# Design review: a helical minibinder for an Actinomadura ATP/GTP-binding protein

The starting design is an 87-residue minibinder that lies with its fourth helix across a largely nonpolar surface of the target, an ATP/GTP-binding protein from Actinomadura, or possibly one domain of it. All structures and binding effects here are computed, and however plausible, none has been measured.

Target sequence: MVHTAPSGKTYVSVRTSFWVDGFKTVSTPPASVPGQSVTATASPAYVTWALGDPTNPQMTCQDGGSQSGDSCNYTYKKSSVGVPGGSYQVTATITWNIHWTCVGNDCDQAAGDLPAMTMASAPTPLVVGEIQAGSRQ

Starting binder sequence: NKKLKKKMKKFLKKYKKYYEEAQKEGIEIDEEGAEEMIEEMKEELGGEDEEEKEEIKIFIEQIKDFLKNYKNYFELYIYLQLLLKLV

A model of the two together, with the target as the first chain:
Amino acid sequence: MVHTAPSGKTYVSVRTSFWVDGFKTVSTPPASVPGQSVTATASPAYVTWALGDPTNPQMTCQDGGSQSGDSCNYTYKKSSVGVPGGSYQVTATITWNIHWTCVGNDCDQAAGDLPAMTMASAPTPLVVGEIQAGSRQ
Amino acid sequence: NKKLKKKMKKFLKKYKKYYEEAQKEGIEIDEEGAEEMIEEMKEELGGEDEEEKEEIKIFIEQIKDFLKNYKNYFELYIYLQLLLKLV
Repeated sequence: MVHTAPSGKTYVSVRTSFWVDGFKTVSTPPASVPGQSVTATASPAYVTWALGDPTNPQMTCQDGGSQSGDSCNYTYKKSSVGVPGGSYQVTATITWNIHWTCVGNDCDQAAGDLPAMTMASAPTPLVVGEIQAGSRQ
Repeated sequence: NKKLKKKMKKFLKKYKKYYEEAQKEGIEIDEEGAEEMIEEMKEELGGEDEEEKEEIKIFIEQIKDFLKNYKNYFELYIYLQLLLKLV
């Protein structure tokens, strides 16, 4: 699930925080056959944000972000007024690195990696307005 | 045992493909759909002697236990990849 602060609506030139649910380690229970047992751990690596802003359509944050926005924020440069429906559609895509270990006499290797995996969030609307207080942007 | 592993791999590839297509289409496969595939697997594997039947039972039960407890599709996909690696 995608979150922003301000929520639902922000403004050009306003620093907006971005964060996601689910930026956490995922582990499987053992998968076993006679002679070997394998477990895997998916470690979250980064989040790629589709921002909607044509000036900077995406950004990558090296963690899941937070409400404070210290590690994951963006300041929009273009309002969403011209977009059909009046809002950008924001998505977050988490990338995990997958590492497995094997125990047992029949293991060909003791450990290894699977290809990285991604999961994209559902689109979340964000209205980006303009501040009218005497500024031309 | 090699023969049994080959049958397990064939079924796991079918199951993995089924979940891959559902994910691509945005379709959720519910608990009932997963159980139908497990019942089909029981019929196809069968087992020829008591040792093979017991191995099949243990294999199927770990899959059933996982399917009851996984929290998201992501966990399921990784688990299926691990099973395929084993067989």

At one end of this helix, the binder's Phe74 meets the target's Val26, Ala42, Trp96, Met117 and Met119. Ile78, Tyr79 and Leu82 follow the target's strands and its loop around Thr28 and Pro29, and Leu86 rests on the target's Ala31, Ser32, Val33, Gln36 and Val38. From the third helix, Gln62 hydrogen-bonds to the backbone of target Ser32.

Mutations are always in the binder. Each variant is made from, and compared with, the parent sequence, meaning the best design so far.

## 1. Position 77

The first variant has methionine in place of Tyr77, which lies against the target's Met117. It is predicted to bind more tightly and becomes the parent sequence. Met77 only grazes Met117, so added contact does not explain the gain; a flexible side chain may simply fit here more easily than a ring.

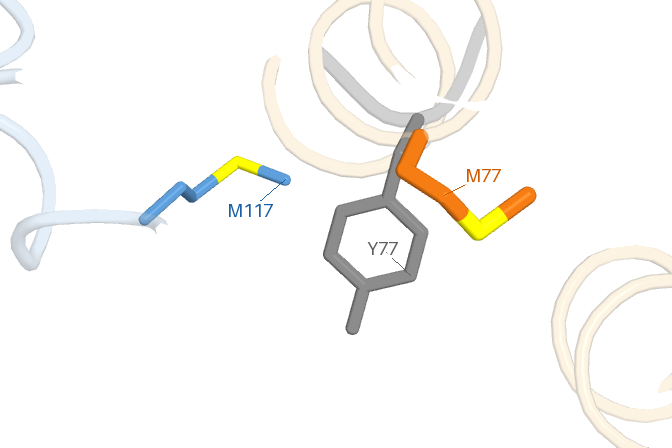
Methionine in place of Tyr77 near target Met117, with the old side chain gray, the new one orange and target residues blue. Dashes in these pictures mark polar contacts in a single prediction; only those that persist from model to model count as bonds in the text.

## 2. Positions 55, 82 and 86

This variant puts leucine in place of Glu55, which touches the target's Pro34, and glutamate in place of both Leu82 and Leu86, which cover the target's strands around Ala31 and Val38. Computed binding goes down sharply, and no reliable pose emerges. Burying charges against nonpolar side chains is a likely cause, though the mutations are not tested separately.

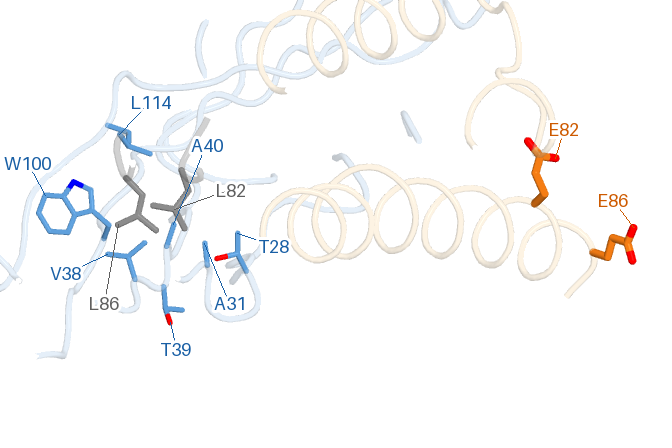
Glutamates at 82 and 86, laid onto the parent's pose, near target Ala31, Val38 and Ala40.

## 3. Positions 82 and 86

Here tryptophan stands in place of Leu82 and tyrosine in place of Leu86, the leucines that share the target's Ala31 and Val38. The result is a large predicted loss, with the binder's placement uncertain. Both replacements offer nonpolar surface, so the difficulty may be shape: broad, rigid rings may not fit where leucine does.

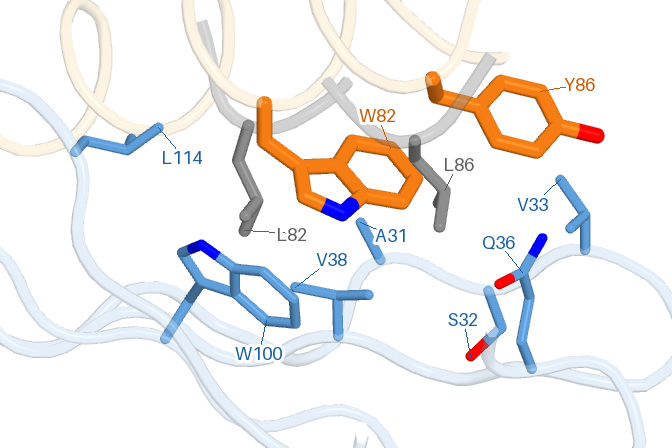
Tryptophan at 82 and tyrosine at 86 near target Ala31, Val33 and Val38.

## 4. Positions 74, 83 and 86

The mutations are tyrosine in place of Phe74, proline in place of Leu83 and phenylalanine in place of Leu86. The old residues touch, respectively, the target's patch around Trp96, its Ala31, and its strand from Ala31 to Val33. The variant is predicted to bind far more weakly and has no dependable pose. Proline lacks the backbone NH that a helix needs, making it a suspect, but either new ring could contribute.

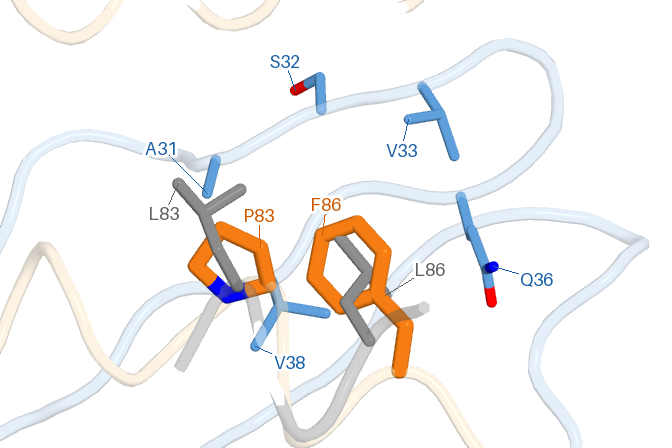
Proline at 83 and phenylalanine at 86 near target Ala31, Val33 and Val38.

## 5. Positions 82 and 85

Phenylalanine goes in place of Leu82, which sits on the target's Ala31 and Val38 to Ala40, and tyrosine in place of Lys85, beside the target's Leu114. The pair is predicted to be strongly deleterious, and the complex cannot be modelled with confidence. Crowding at 82 would fit the tryptophan variant too, although Tyr85 may share the blame.

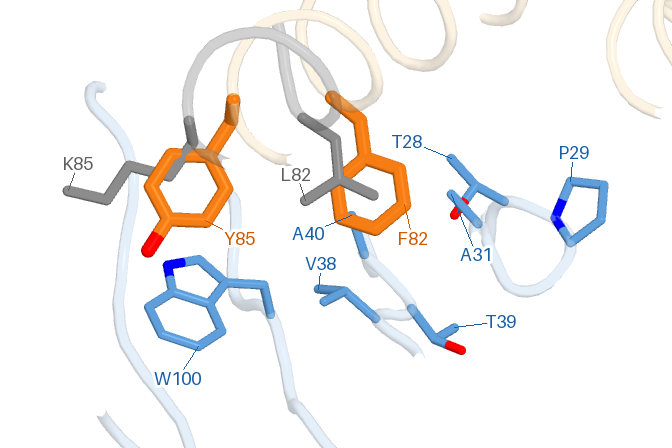
Phenylalanine at 82 and tyrosine at 85 near target Val38, Ala40 and Trp100.

## 6. Positions 79, 81 and 83

This variant carries aspartate in place of Tyr79, tyrosine in place of Gln81 and methionine in place of Leu83. Tyr79 lies on the target's Pro29 and Ala31, Gln81 brushes its Leu114, and Leu83 touches its Ala31. Computed binding falls steeply, leaving no trustworthy pose. Aromatic rings pair well with proline, and trading one for a short, charged side chain plausibly accounts for some of the loss.

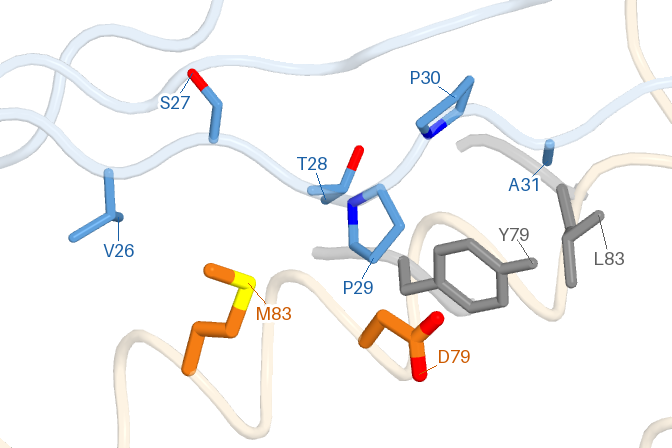
Aspartate at 79 and methionine at 83 near target Pro29, Pro30 and Ala31.

## 7. Positions 73 and 75

Arginine is put in place of Tyr73, which contacts the target's Met119, and proline in place of Glu75, which contacts its Val26. Together they are predicted to diminish binding, and the pose is uncertain. Proline may distort the helix, while arginine brings a charge to a nonpolar neighbor.

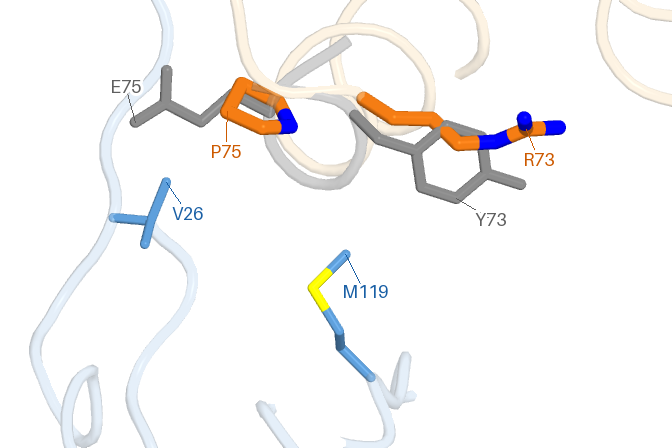
Arginine at 73 and proline at 75 near target Val26 and Met119.

## 8. Positions 39 and 75

The variant has lysine in place of Glu39, a second-helix residue with no lasting target contact, and leucine in place of Glu75, next to the target's Val26. It is predicted to bind much more tightly, and both mutations enter the parent sequence.

Leu75 keeps the Val26 contact, and Lys39 stays clear of the target. The binder's Tyr79 gains a hydrogen bond to the backbone of target Pro30, and Gln81 settles against target Leu114, while Glu55 leaves target Pro34. Leucine suits a valine neighbor, but the charge reversal at 39 could act through the binder's own fold, so neither mutation can take the credit alone.

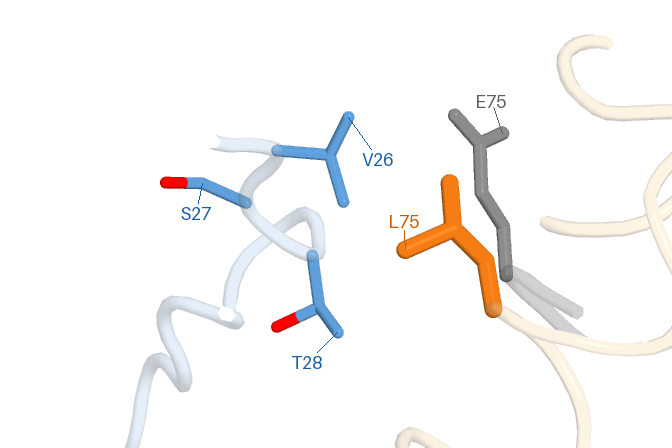
Leucine in place of Glu75 near target Val26, Ser27 and Thr28.

## 9. Positions 74, 75 and 83

Asparagine is placed at 74, methionine at 75 and phenylalanine at 83. In the parent sequence, Phe74 touches the target's Val26, Ala42, Trp96 and Met117, Leu75 its Val26, and Leu83 its Ala31. A large loss is predicted. Met75 and Phe83 keep those partners, with Met75 adding target Thr28, but Asn74 reaches only the target's Met117 and Met119. A small polar side chain probably covers this hydrophobic patch poorly.

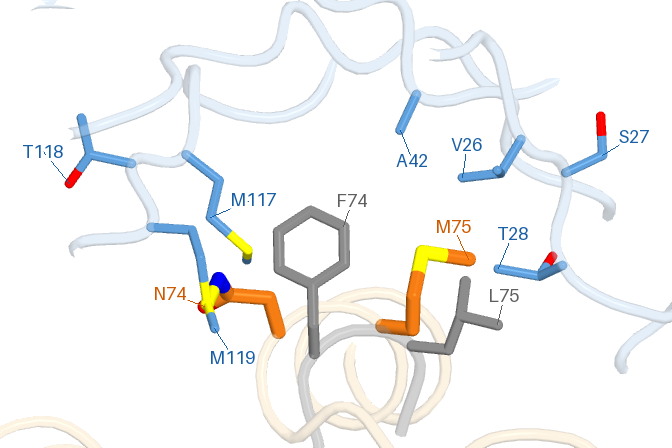
Asparagine at 74 and methionine at 75 near target Val26, Met117 and Met119.

## 10. Positions 65, 74 and 80

This variant uses asparagine in place of Asp65, leucine in place of Phe74 and phenylalanine in place of Leu80. Of the old residues, only Phe74 steadily touches the target, around Trp96. The combination is predicted to boost binding and is carried forward.

Leu74 meets the target's Trp96, Met117 and Met119, giving up Val26 and Ala42. Leu75 gains target Thr28, and Glu55 returns to target Pro34. Position 74 thus appears not to need a ring. Asn65 and Phe80 make no lasting target contact, but could help indirectly.

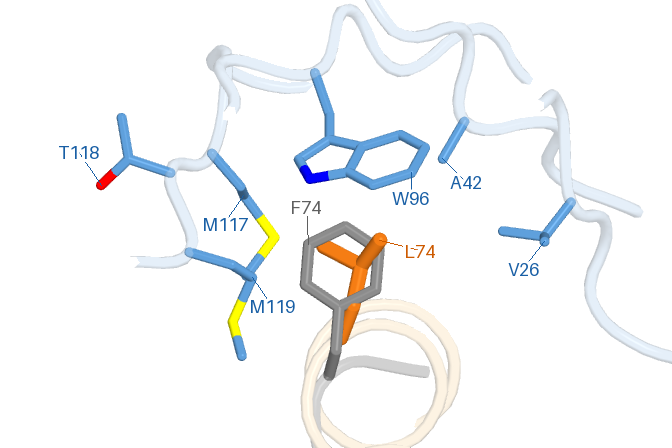
Leucine in place of Phe74 near target Trp96, Met117 and Met119.

## 11. Positions 81, 85 and 86

The changes are lysine in place of Gln81, beside the target's Leu114; arginine in place of Lys85, on its Trp100; and alanine in place of Leu86, on its strands from Ala31 to Val38. Computed binding drops markedly.

Lys81 and Arg85 retain those partners. Ala86 keeps target Val33 and Gln36, forming a backbone hydrogen bond to the latter, but loses Ala31, Ser32 and Val38. Glu55 also parts from target Pro34. The new bond probably cannot replace the surface that leucine buries.

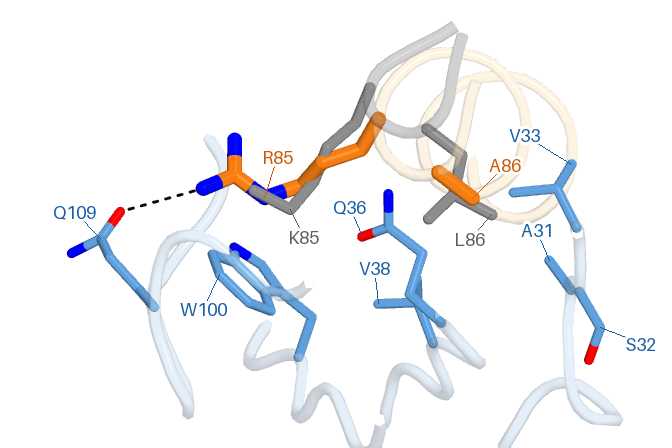
Arginine at 85 and alanine at 86 near target Val33, Gln36 and Trp100.

## 12. Position 75

A single mutation puts glutamate in place of Leu75, which spans the target's Val26, Ser27 and Thr28. It is predicted to be roughly neutral, and the parent sequence keeps leucine.

Glu75 touches only Thr28, while Leu74 shifts from target Met119 toward Val26. Tyr70 loses target Pro29, and Leu82 loses target Ala31. Position 75 seems to tolerate charge, which cautions against crediting leucine alone for the predicted gain in variant 8.

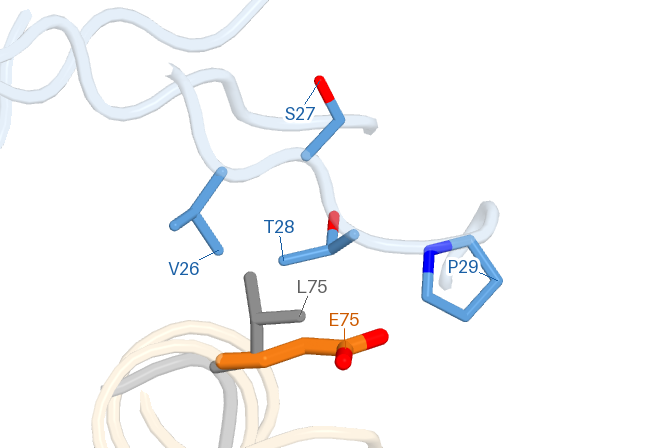
Glutamate in place of Leu75 near target Val26, Ser27 and Thr28.

## 13. Positions 75, 81 and 85

Here isoleucine is in place of Leu75, glutamate in place of Gln81 and leucine in place of Lys85. The old residues touch the target's Val26 to Thr28, Leu114 and Trp100, respectively. The variant is predicted to bind much more weakly.

The binder adopts another pose, with Ile75 on the target's Trp100 and Leu114, Glu81 skimming its Pro29, and Leu85 on its Val26 and Thr28. The altered pattern of polar and nonpolar residues may define the helix's orientation less well.

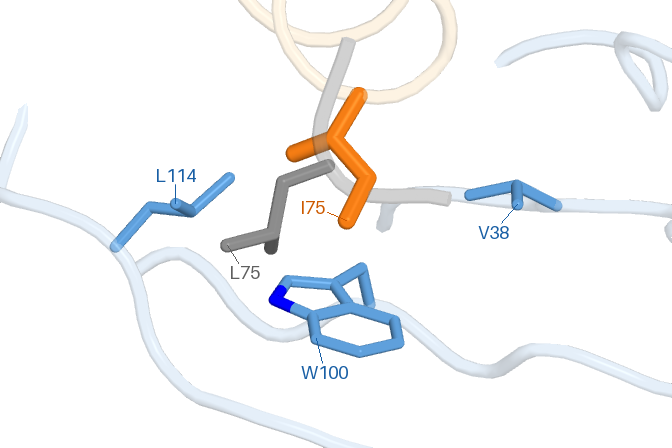
Isoleucine at 75 near target Val38, Trp100 and Leu114, with the parent laid onto the new pose.

## 14. Positions 70 and 86

Histidine goes in place of Tyr70, a loop residue on the target's Pro29, and tryptophan in place of Leu86, near its Val33 and Val38. The predicted loss is large.

The pose changes, taking His70 to the target's Pro115 and Trp86 to its Ala42, Trp96, Met117 and Met119, largely the patch Leu74 occupies in the parent. Tryptophan may be too bulky for the leucine's site, consistent with the other rings tried at 86.

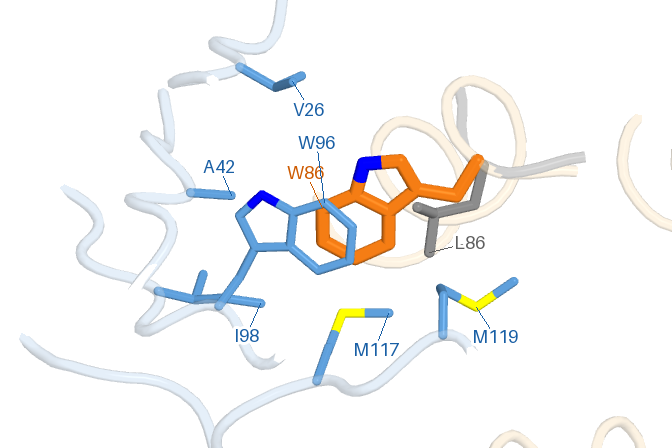
Tryptophan at 86 near target Trp96, Met117 and Met119, with the parent laid onto the new pose.

## 15. Positions 70, 75 and 79

This variant has phenylalanine in place of Tyr70, isoleucine in place of Leu75 and glutamine in place of Tyr79. Both tyrosines touch the target's Pro29, Tyr79 also meets its Ala31, and Leu75 lies along its Val26 to Thr28. The set is predicted to be highly deleterious.

Phe70 makes no lasting contact, Ile75 only skims the target loop, and Gln79 touches just Thr28. Phe66, Glu55 and Leu82 lose the target's Pro29, Pro34 and Thr28, respectively. Losing the aromatic cover over Pro29 is a plausible cause.

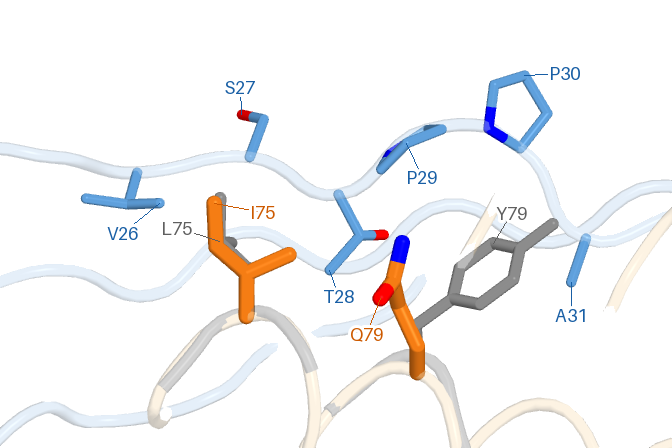
Isoleucine at 75 and glutamine at 79 near target Thr28, Pro29 and Ala31.

## 16. Positions 74 and 77

Arginine stands in place of Leu74, which touches the target's Trp96, Met117 and Met119, and lysine in place of Met77, also on Met117. Computed binding goes down heavily, and no convincing pose is found. This patch offers no acidic partner, so burying positive charges there is probably costly.

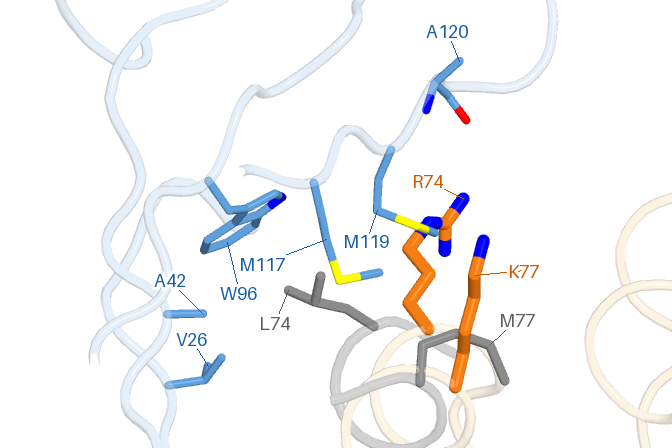
Arginine at 74 and lysine at 77, laid onto the parent's pose, near target Trp96, Met117 and Met119.

## 17. Position 62

The only mutation is leucine in place of Gln62, which hydrogen-bonds to the backbone of target Ser32. It is predicted to diminish binding greatly.

Leu62 rests against the target's Ala31 and Ser32, but its side chain cannot form that bond. Ile58 takes over target Pro34 from Glu55, while Tyr70 loses target Pro29 and Leu82 loses target Ala31. The loss traces to this one position, and the hydrogen bond probably helps hold the binder in register.

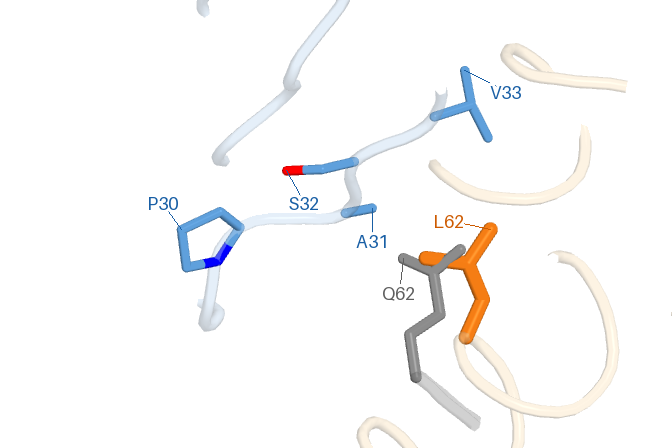
Leucine in place of Gln62 near target Ala31, Ser32 and Val33.

## The best design and what the target wants

The best design is variant 10, which differs from the start in having Lys39, Asn65, Leu74, Leu75, Met77 and Phe80. It is predicted to bind far more tightly, with a confidently modelled interface.

Final binder sequence: NKKLKKKMKKFLKKYKKYYEEAQKEGIEIDEEGAEEMIKEMKEELGGEDEEEKEEIKIFIEQIKNFLKNYKNYLLLMIYFQLLLKLV

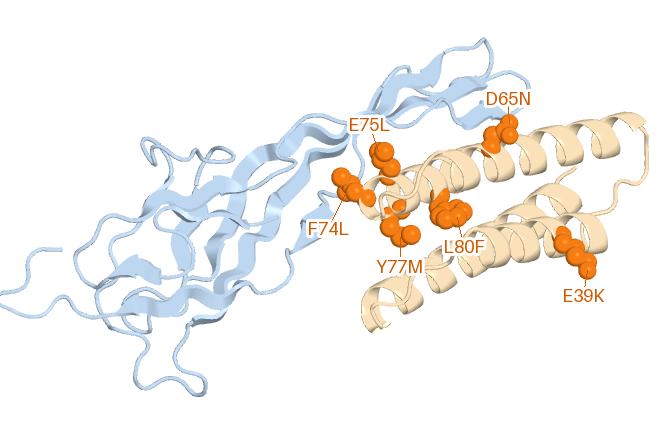
The final complex, with the target pale blue, the binder pale orange and side chains that differ from the start as orange spheres.

The predictions favor a helix with medium-sized nonpolar side chains: Leu74 on the target's Trp96, Met117 and Met119, Met77 beside Met117, and Leu82 and Leu86 on the target's strands around Ala31 and Val38. Ile78, never varied, sits centrally on the target's Thr28, Ile98 and Met117. The predictions also favor keeping Tyr79 against target Pro29 and a hydrogen-bonding side chain, Gln62, at the backbone of target Ser32. Position 75 accepts leucine or glutamate.

They disfavor polar or charged residues at 74 and 79, rings or charges at 82 and 86, alanine at 86, leucine at 62 and proline within the fourth helix. Of these warnings, only the one at 62 rests on an isolated mutation; the others are inferred from combinations.